A phenylalanine sits on a short strand near the start of the target chain, where the binding site runs from exposed backbone onto a helical face of leucines and charged residues. The target is a segment of the retrovirus-related Pol polyprotein from transposon TNT 1-94, from Pentapetalae, and the binder is a nanobody.

The target sequence: MSSYKFDIDKFNGSNDFTLWKLKMKAVLVHQGCAAALEAADKLRITMTDDEKKAMLEKAHSLILLSLTDEVLREVSEETTAAGMWKMLEDKFP

The starting nanobody: DVQLVESGGGLVQPGGSLRLSCAYSGSSYRVDIVDWYRQAPGKERELVAGIRRYRSGRADSTNYADSVKGRFTISRDSAKNTVYLQMNSLKPEDTAVYYCNAWVTRDLRVSSYWGQGTQVTVSS

Computed backbone of the complex, before any changes:
Amino acid sequence: MSSYKFDIDKFNGSNDFTLWKLKMKAVLVHQGCAAALEAADKLRITMTDDEKKAMLEKAHSLILLSLTDEVLREVSEETTAAGMWKMLEDKFP
Amino acid sequence: DVQLVESGGGLVQPGGSLRLSCAYSGSSYRVDIVDWYRQAPGKERELVAGIRRYRSGRADSTNYADSVKGRFTISRDSAKNTVYLQMNSLKPEDTAVYYCNAWVTRDLRVSSYWGQGTQVTVSS
């Protein structure tokens, strides 16, 4: 069994956003929830409604956990992983 | 670092119950996400249940795979640093090695940890 371990810096608004995004996408892929960042129509073919919900909620939680409180305050109203991700991209060049 | 130890597995008849424990220990930690996964022989690992704590101090949020919803309950006892998976109405298809996975925050970092797994066998 792989003991693949992640240990990453939270995104604080000033550190390398592109690098943080790459690391965060790797986490989401490894956790089986990278599809949470894609359009909803790509999800319907491969998953039940409850599987989609669990995956979407997990992705949202992982992104949220990987932000400092200051950054989280800027995007906390987004209830979806995709929404939060887009808002981060809009707010941080 | 954080150590995770699963326990509570065993052999049980269909319809029976087991309670799995994921005990975590270590210094300087806040355990925010704990998931239970399982892996049957020849199959991919699948998420079974998760429990999450929001930073805003809201109550824990839980989620379940369709195949276990209504039969399994995840809960957390922070005083004992343990997350439980209560498994009721067990079926042969629940046979697997069950693993816990935890996401832990420290100040400016986030890390993941895995336990070694506990075997659950449901057979008559």
């Amino acid at each position: 069994m792989s003991s693949y371990k992640f240990d990453i810096d939270k995104f604080n608004g000033s550190n390398d956003f592109t690098l943080w995004k790459l690391k965060m996408k790797a986490v989401l892929v490894h956790q089986g929830c990278a599809a949470a960042l894609e359009a909803a129509d790509k999800l319907r073919i491969t998953m039940t409604d409850d599987e989609k919900k669990a995956m979407l909620e997990k992705a949202h939680s992982l992104i949220l956990l990987s932000l400092t409180d200051e950054v989280l305050r800027e995007v906390s109203e987004e209830t979806t992983a995709a929404g939060m991700w887009k808002m981060l991209e809009d707010k941080f060049p | 670092d954080v150590q995770l130890v699963e326990s509570g597995g065993g052999l049980v008849q269909p319809g029976g119950s087991l309670r799995l424990s994921c005990a975590y220990s270590g210094s300087s930690y806040r355990v925010d996400i704990v998931d239970w996964y399982r892996q049957a022989p020849g199959k991919e690992r699948e998420l079974v249940a998760g429990i999450r704590r929001y930073r805003s101090g809201r109550a824990d949020s839980t989620n379940y795979a369709d195949s276990v919803k209504g039969r399994f309950t995840i809960s957390r006892d922070s005083a004992k640093n343990t997350v439980y998976l209560q498994m009721n109405s067990l079926k042969p298809e629940d046979t697997a090695v069950y693993y816990c996975n935890a996401w832990v925050t420290r100040d400016l970092r986030v890390s993941s940890y895995w336990g070694q797994g506990t075997q659950v066998t449901v057979s008559s």

Every structure and outcome here is computed, with designs judged by predicted interface scores and no measured affinities. Residues are numbered sequentially along each chain, without an antibody numbering scheme.

In the starting model, the nanobody's CDR3 loop pairs backbone to backbone with the target's F6, I8 and K10. CDR1 lies against the target helix carrying K58, L62 and L65, with CDR2 and some framework residues alongside. Each design is made from the template, meaning the best design so far, and every edit is in the binder.

The first design makes the edit R52K in CDR2. It is about level with the template by the score and is not kept. Arginine forms a salt bridge with the target's E57, while the shorter lysine only rests against that residue, which suggests the bridge adds little.

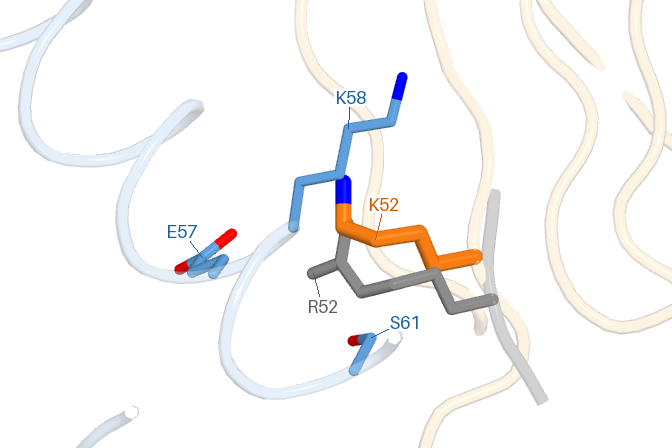
R52K beside the target's E57, K58 and S61, with the old side chain in gray, the new one in orange and target residues in blue. Each close-up shows one of several predicted models, with close polar atoms joined by dashes; the description keeps to bonds found in a majority of the models.

D32N, in CDR1, is expected to make little difference, so the template stands. Aspartate and asparagine are nearly the same size, and both lie against the target's L65. Removing the negative charge next to this leucine seems to gain nothing.

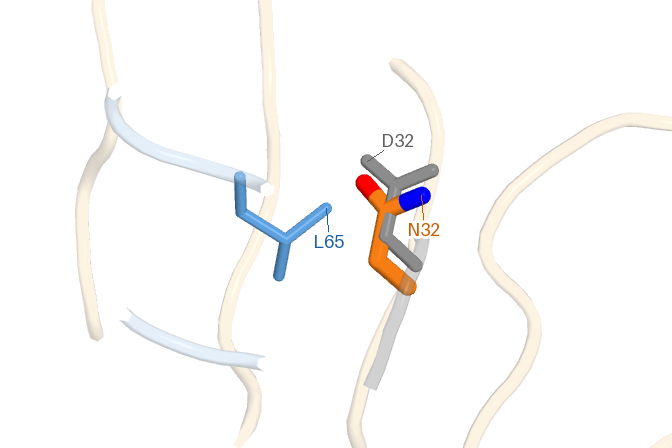
D32N next to the target's L65.

At the same position, D32E is favored by the calculation and becomes the template. Glutamate still touches the target's L65, and elsewhere the binder's W103 gains a hydrogen bond to the target's Q31. Since neutralizing the charge had no clear effect, length is the likelier explanation: an extra methylene may sit more comfortably against the leucine.

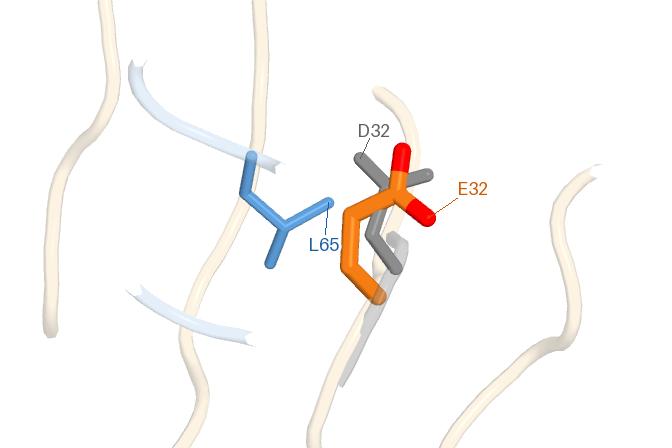
D32E next to the target's L65.

S111R and Y113F come together in CDR3, and the pair is predicted to destabilize the complex. Neither is kept. Arginine trades serine's hydrogen bond with the target's D7 for a salt bridge, while phenylalanine loses tyrosine's contact with the target's K5. The binder also loses hydrogen bonds from W103 to the target's Q31 and from the S112 side chain to the target's F6 backbone. The new bridge apparently cannot cover these losses, though neither edit can be blamed alone.

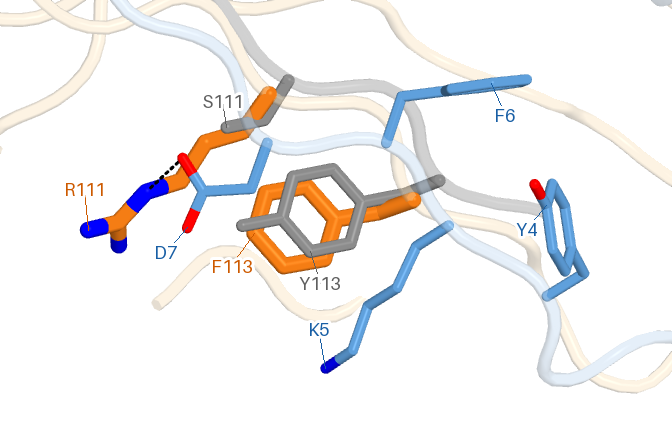
S111R and Y113F along the target's Y4, K5, F6 and D7.

D107Y, in the middle of CDR3, is far inferior by the score and is dropped. Aspartate only grazes the target's K10, whereas the tyrosine's backbone forms a hydrogen bond with it. Farther along, the binder's S112 loses its side-chain bond to the target's F6. These contacts do not explain so large a penalty; the aspartate may help shape the loop.

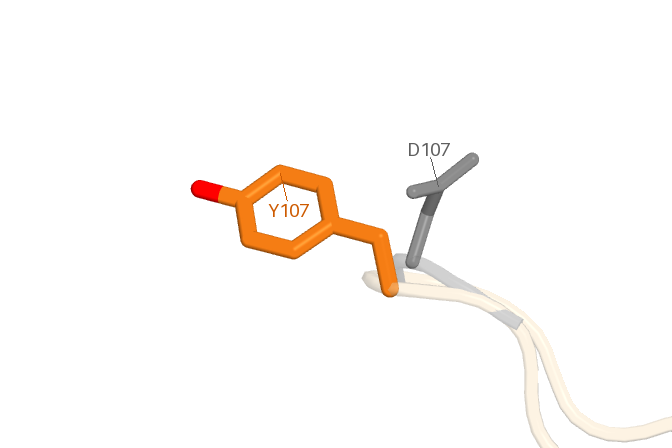
D107Y, with no target residue close enough to be drawn.

With T105S, also in CDR3, the calculation shows no real preference, and threonine stays. Threonine leans on the target's K10 and L65, while serine keeps the L65 contact and hydrogen bonds to K10. Small gains and losses elsewhere seem to cancel. The losses include the bond from the binder's W103 to the target's Q31, so that bond is probably not decisive.

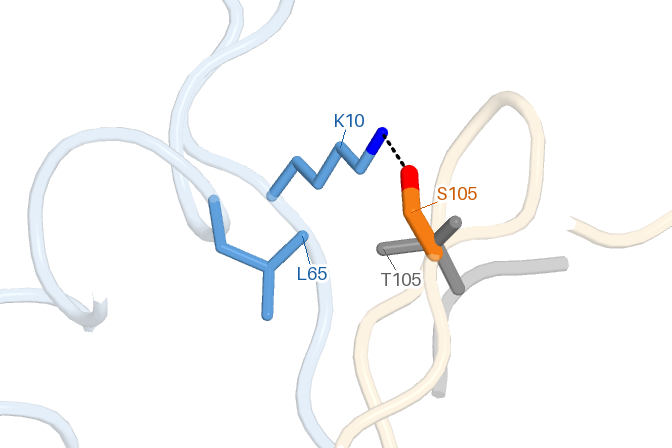
T105S with the target's K10 and L65.

The next design combines R52L in CDR2 with L108T in CDR3. It is expected to help, and both edits enter the template. Leucine gives up the salt bridge to the target's E57 but stays in contact, and the binder's S61 picks up a hydrogen bond to that glutamate. Threonine preserves the backbone pairing with the target's K10, and the binder's R45 gains a hydrogen bond to the target's S3. Threonine's liking for extended backbone may contribute, but the credit cannot be divided between the edits.

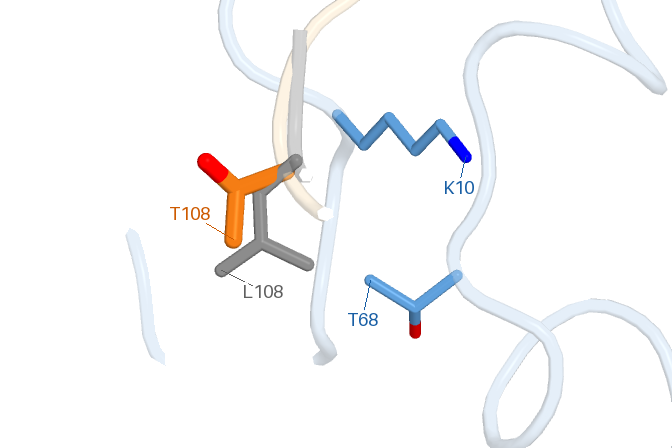
L108T near the target's K10 and T68.

N101I, at the base of CDR3, is strongly disfavored by the calculation, so asparagine remains. It only brushes the target's Q31, and isoleucine has no lasting target contact. The binder's W103 loses its bond to Q31, and its R109 stops lying against the target's D9. So little direct contact suggests an indirect role for N101, perhaps in positioning the loop.

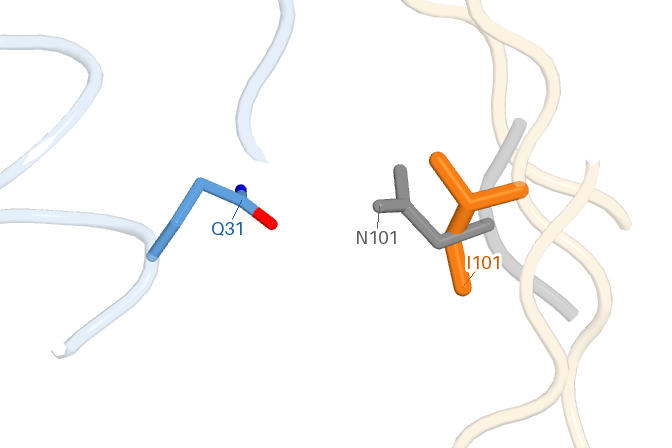
N101I near the target's Q31.

Back in CDR1, D35S is expected to hurt badly and is discarded. Aspartate forms a salt bridge with the target's K58, which the short, neutral serine scarcely reaches. The likely cost is leaving that lysine in the interface without its countercharge.

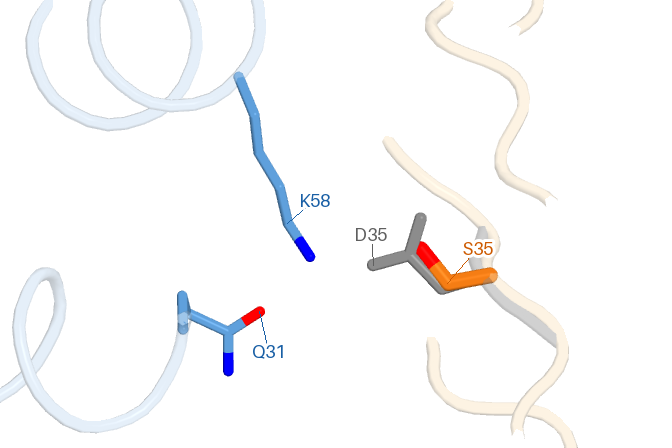
D35S with the target's Q31 and K58.

S112A, late in CDR3, is inferior by the score, and the template keeps serine. Both residues pair with the target's F6 through the main chain, but alanine has no hydroxyl to add a side-chain hydrogen bond to that backbone. The binder's R45 and W114 also let go of the target's S3, although new contacts appear elsewhere. A polar side chain may suit this spot beside exposed backbone.

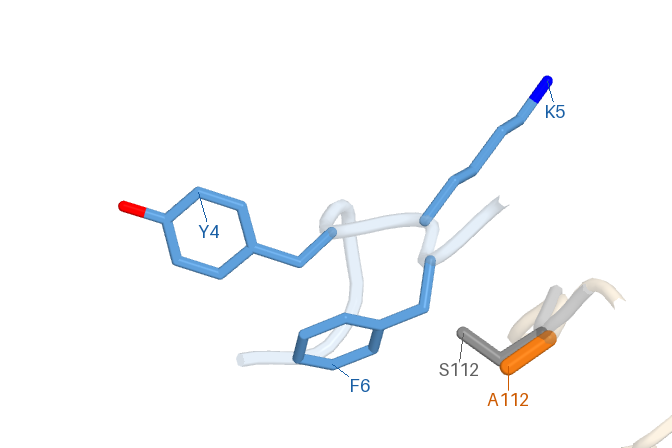
S112A beside the target's Y4, K5 and F6.

E32D in CDR1 and T108G in CDR3 are together predicted to destabilize the complex greatly, and both are set aside. Position 32 still meets the target's L65, and position 108 still pairs with the target's K10, but the binder's R45, W103 and D107 lose hydrogen bonds to the target. E32D undoes an earlier gain, and flexible glycine may loosen the loop, although its share is not isolated.

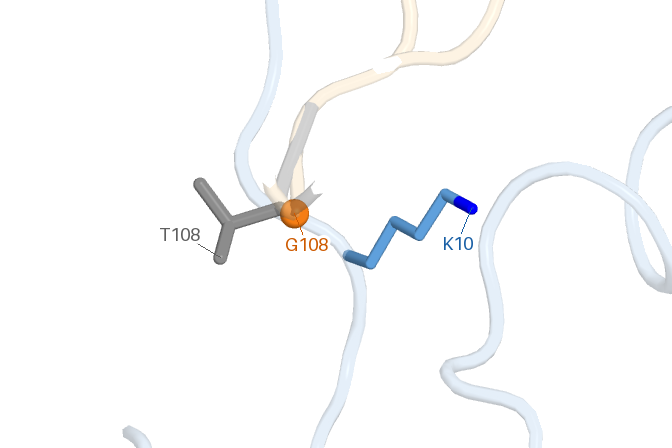
T108G beside the target's K10.

V110I, in the paired stretch of CDR3, is predicted to stabilize the complex and is carried forward. Like valine, isoleucine bonds to the backbone of the target's I8 and nestles against I8 and S66. Its additional carbon also reaches the target's L65. It plausibly fills nonpolar space between strand and helix while keeping the branched shape that suits a strand.

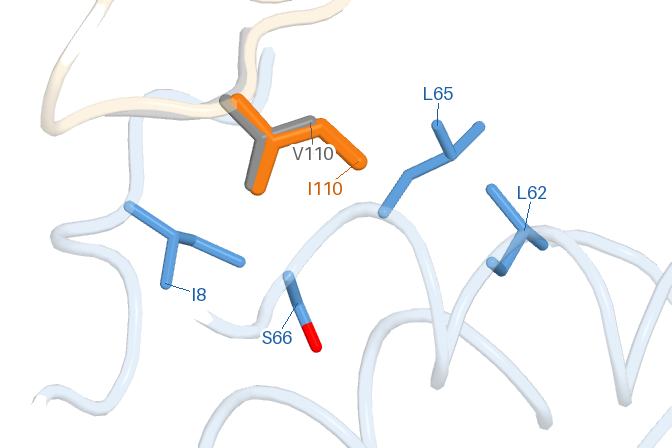
V110I among the target's I8, L62, L65 and S66.

S112N leaves the score about where it was and is not adopted. Asparagine keeps the main-chain pairing with the target's F6 but loses serine's side-chain bond, and the binder's W114 comes away from the target's S3. Alanine had these same losses and fared worse, so they cannot fully explain its penalty. Polarity may matter more here than that particular bond.

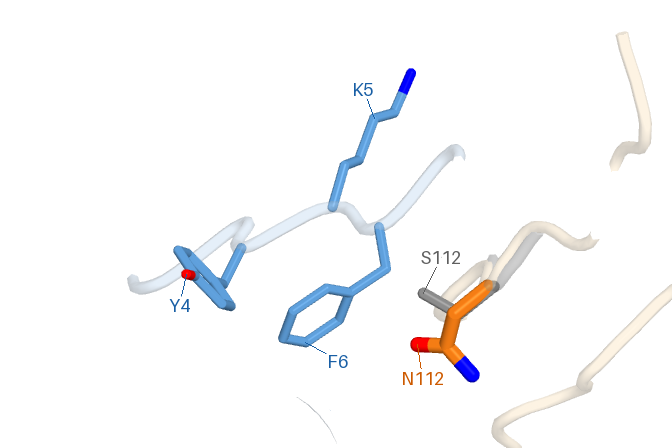
S112N beside the target's Y4, K5 and F6.

Pairing E32D with I110V gives a design that is heavily disfavored by the calculation, and the template is unchanged. Aspartate still touches the target's L65. Valine holds the backbone pairing and the contact with the target's S66, but its side chain no longer meets I8 or L65. Each edit reverses an individually favored change, which supports the idea that reach matters around this leucine.

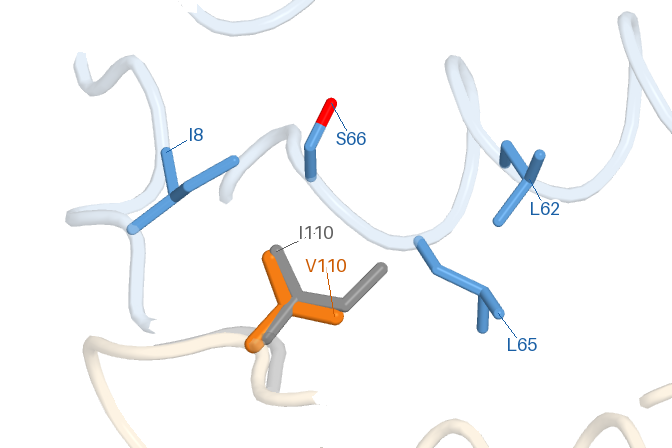
I110V among the target's I8, L62, L65 and S66.

D35N, in CDR1, is far inferior by the score and is rejected. Asparagine has nearly the shape of aspartate, yet it hydrogen bonds to the target's Q31 in place of the salt bridge with K58, and several other binder contacts fall away. With serine and asparagine both costly, the negative charge looks like the essential feature. The same swap made no real difference at binder position 32, where the target neighbor is a leucine.

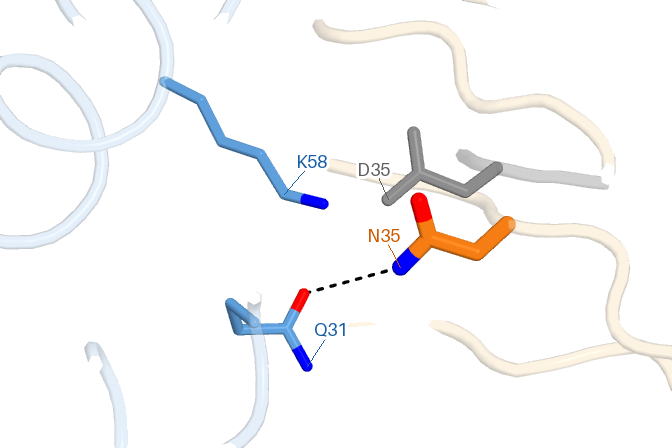
D35N with the target's Q31 and K58.

W103I and S112N, toward opposite ends of CDR3, are together superior by the score, and both join the template. Isoleucine keeps tryptophan's contacts with the target's F6 and L62 while giving up V27 and Q31. Asparagine now lies against F6 and hydrogen bonds along the target's Y4, K5 and F6. The binder's I33 also meets the target's K58, though its S111 loses a bond to the target's D7. Since S112N alone was neutral, the gain seems to need W103I, either by itself or because a smaller side chain lets the asparagine settle against the strand.

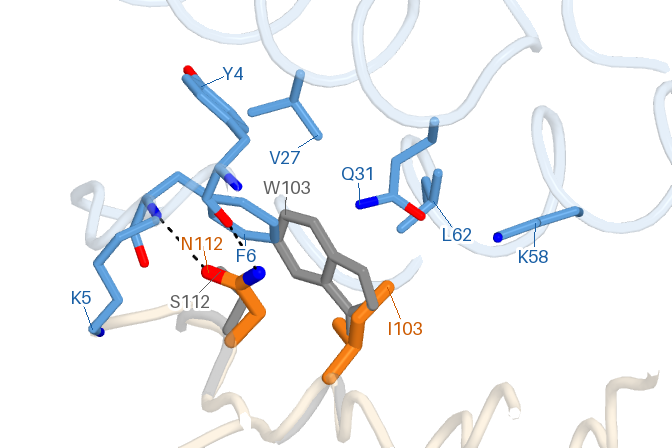
W103I and S112N with target residues including Y4, F6, V27, Q31 and L62.

Y113W, at the end of CDR3, is expected neither to help nor to hurt, so tyrosine stays. Either ring makes only glancing contact with the target's K5, leaving the larger one little extra surface to cover. A few contacts shift elsewhere with no clear net effect.

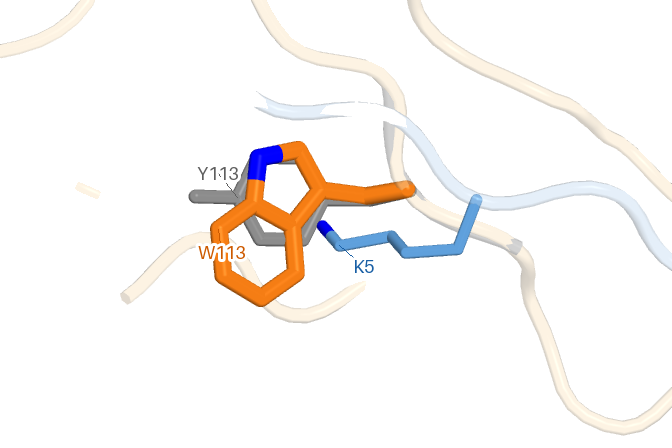
Y113W near the target's K5.

The best design overall carries D32E, R52L, W103I, L108T, V110I and S112N. It is far superior to the starting nanobody by the score, and its interface is predicted with confidence.

Its sequence: DVQLVESGGGLVQPGGSLRLSCAYSGSSYRVEIVDWYRQAPGKERELVAGILRYRSGRADSTNYADSVKGRFTISRDSAKNTVYLQMNSLKPEDTAVYYCNAIVTRDTRISNYWGQGTQVTVSS

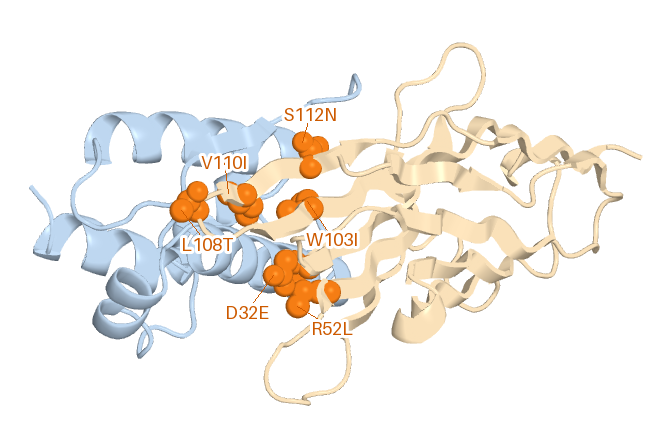
The final complex, with the target in pale blue, the binder in pale orange and the side chains that differ from the start as orange spheres.

Against this target, the predictions favor a CDR3 that lies along the exposed strand, with binder positions 108, 110 and 112 pairing to the backbone of the target's K10, I8 and F6. In the best model, the binder's R109 adds salt bridges to the target's D7 and D9. On the helical face, the clearest preference is for aspartate at binder position 35, opposite the target's K58.

Around the target's L65, the calculation favors a little more reach, with glutamate at binder position 32 and isoleucine at 110. Isoleucine at 103, against the target's F6 and L62, is favored in combination with a polar asparagine at 112. Leucine at 52 and threonine at 108 are likewise supported only as a pair, and position 52 does not appear to need a positive charge.

The predictions argue against neutralizing the binder's D35, shortening the side chains at 32 and 110, putting alanine at 112, or combining S111R with Y113F. They also favor leaving the small polar N101 and D107 in place: their side chains make little contact with the target, yet a more hydrophobic replacement at each is expected to hurt greatly.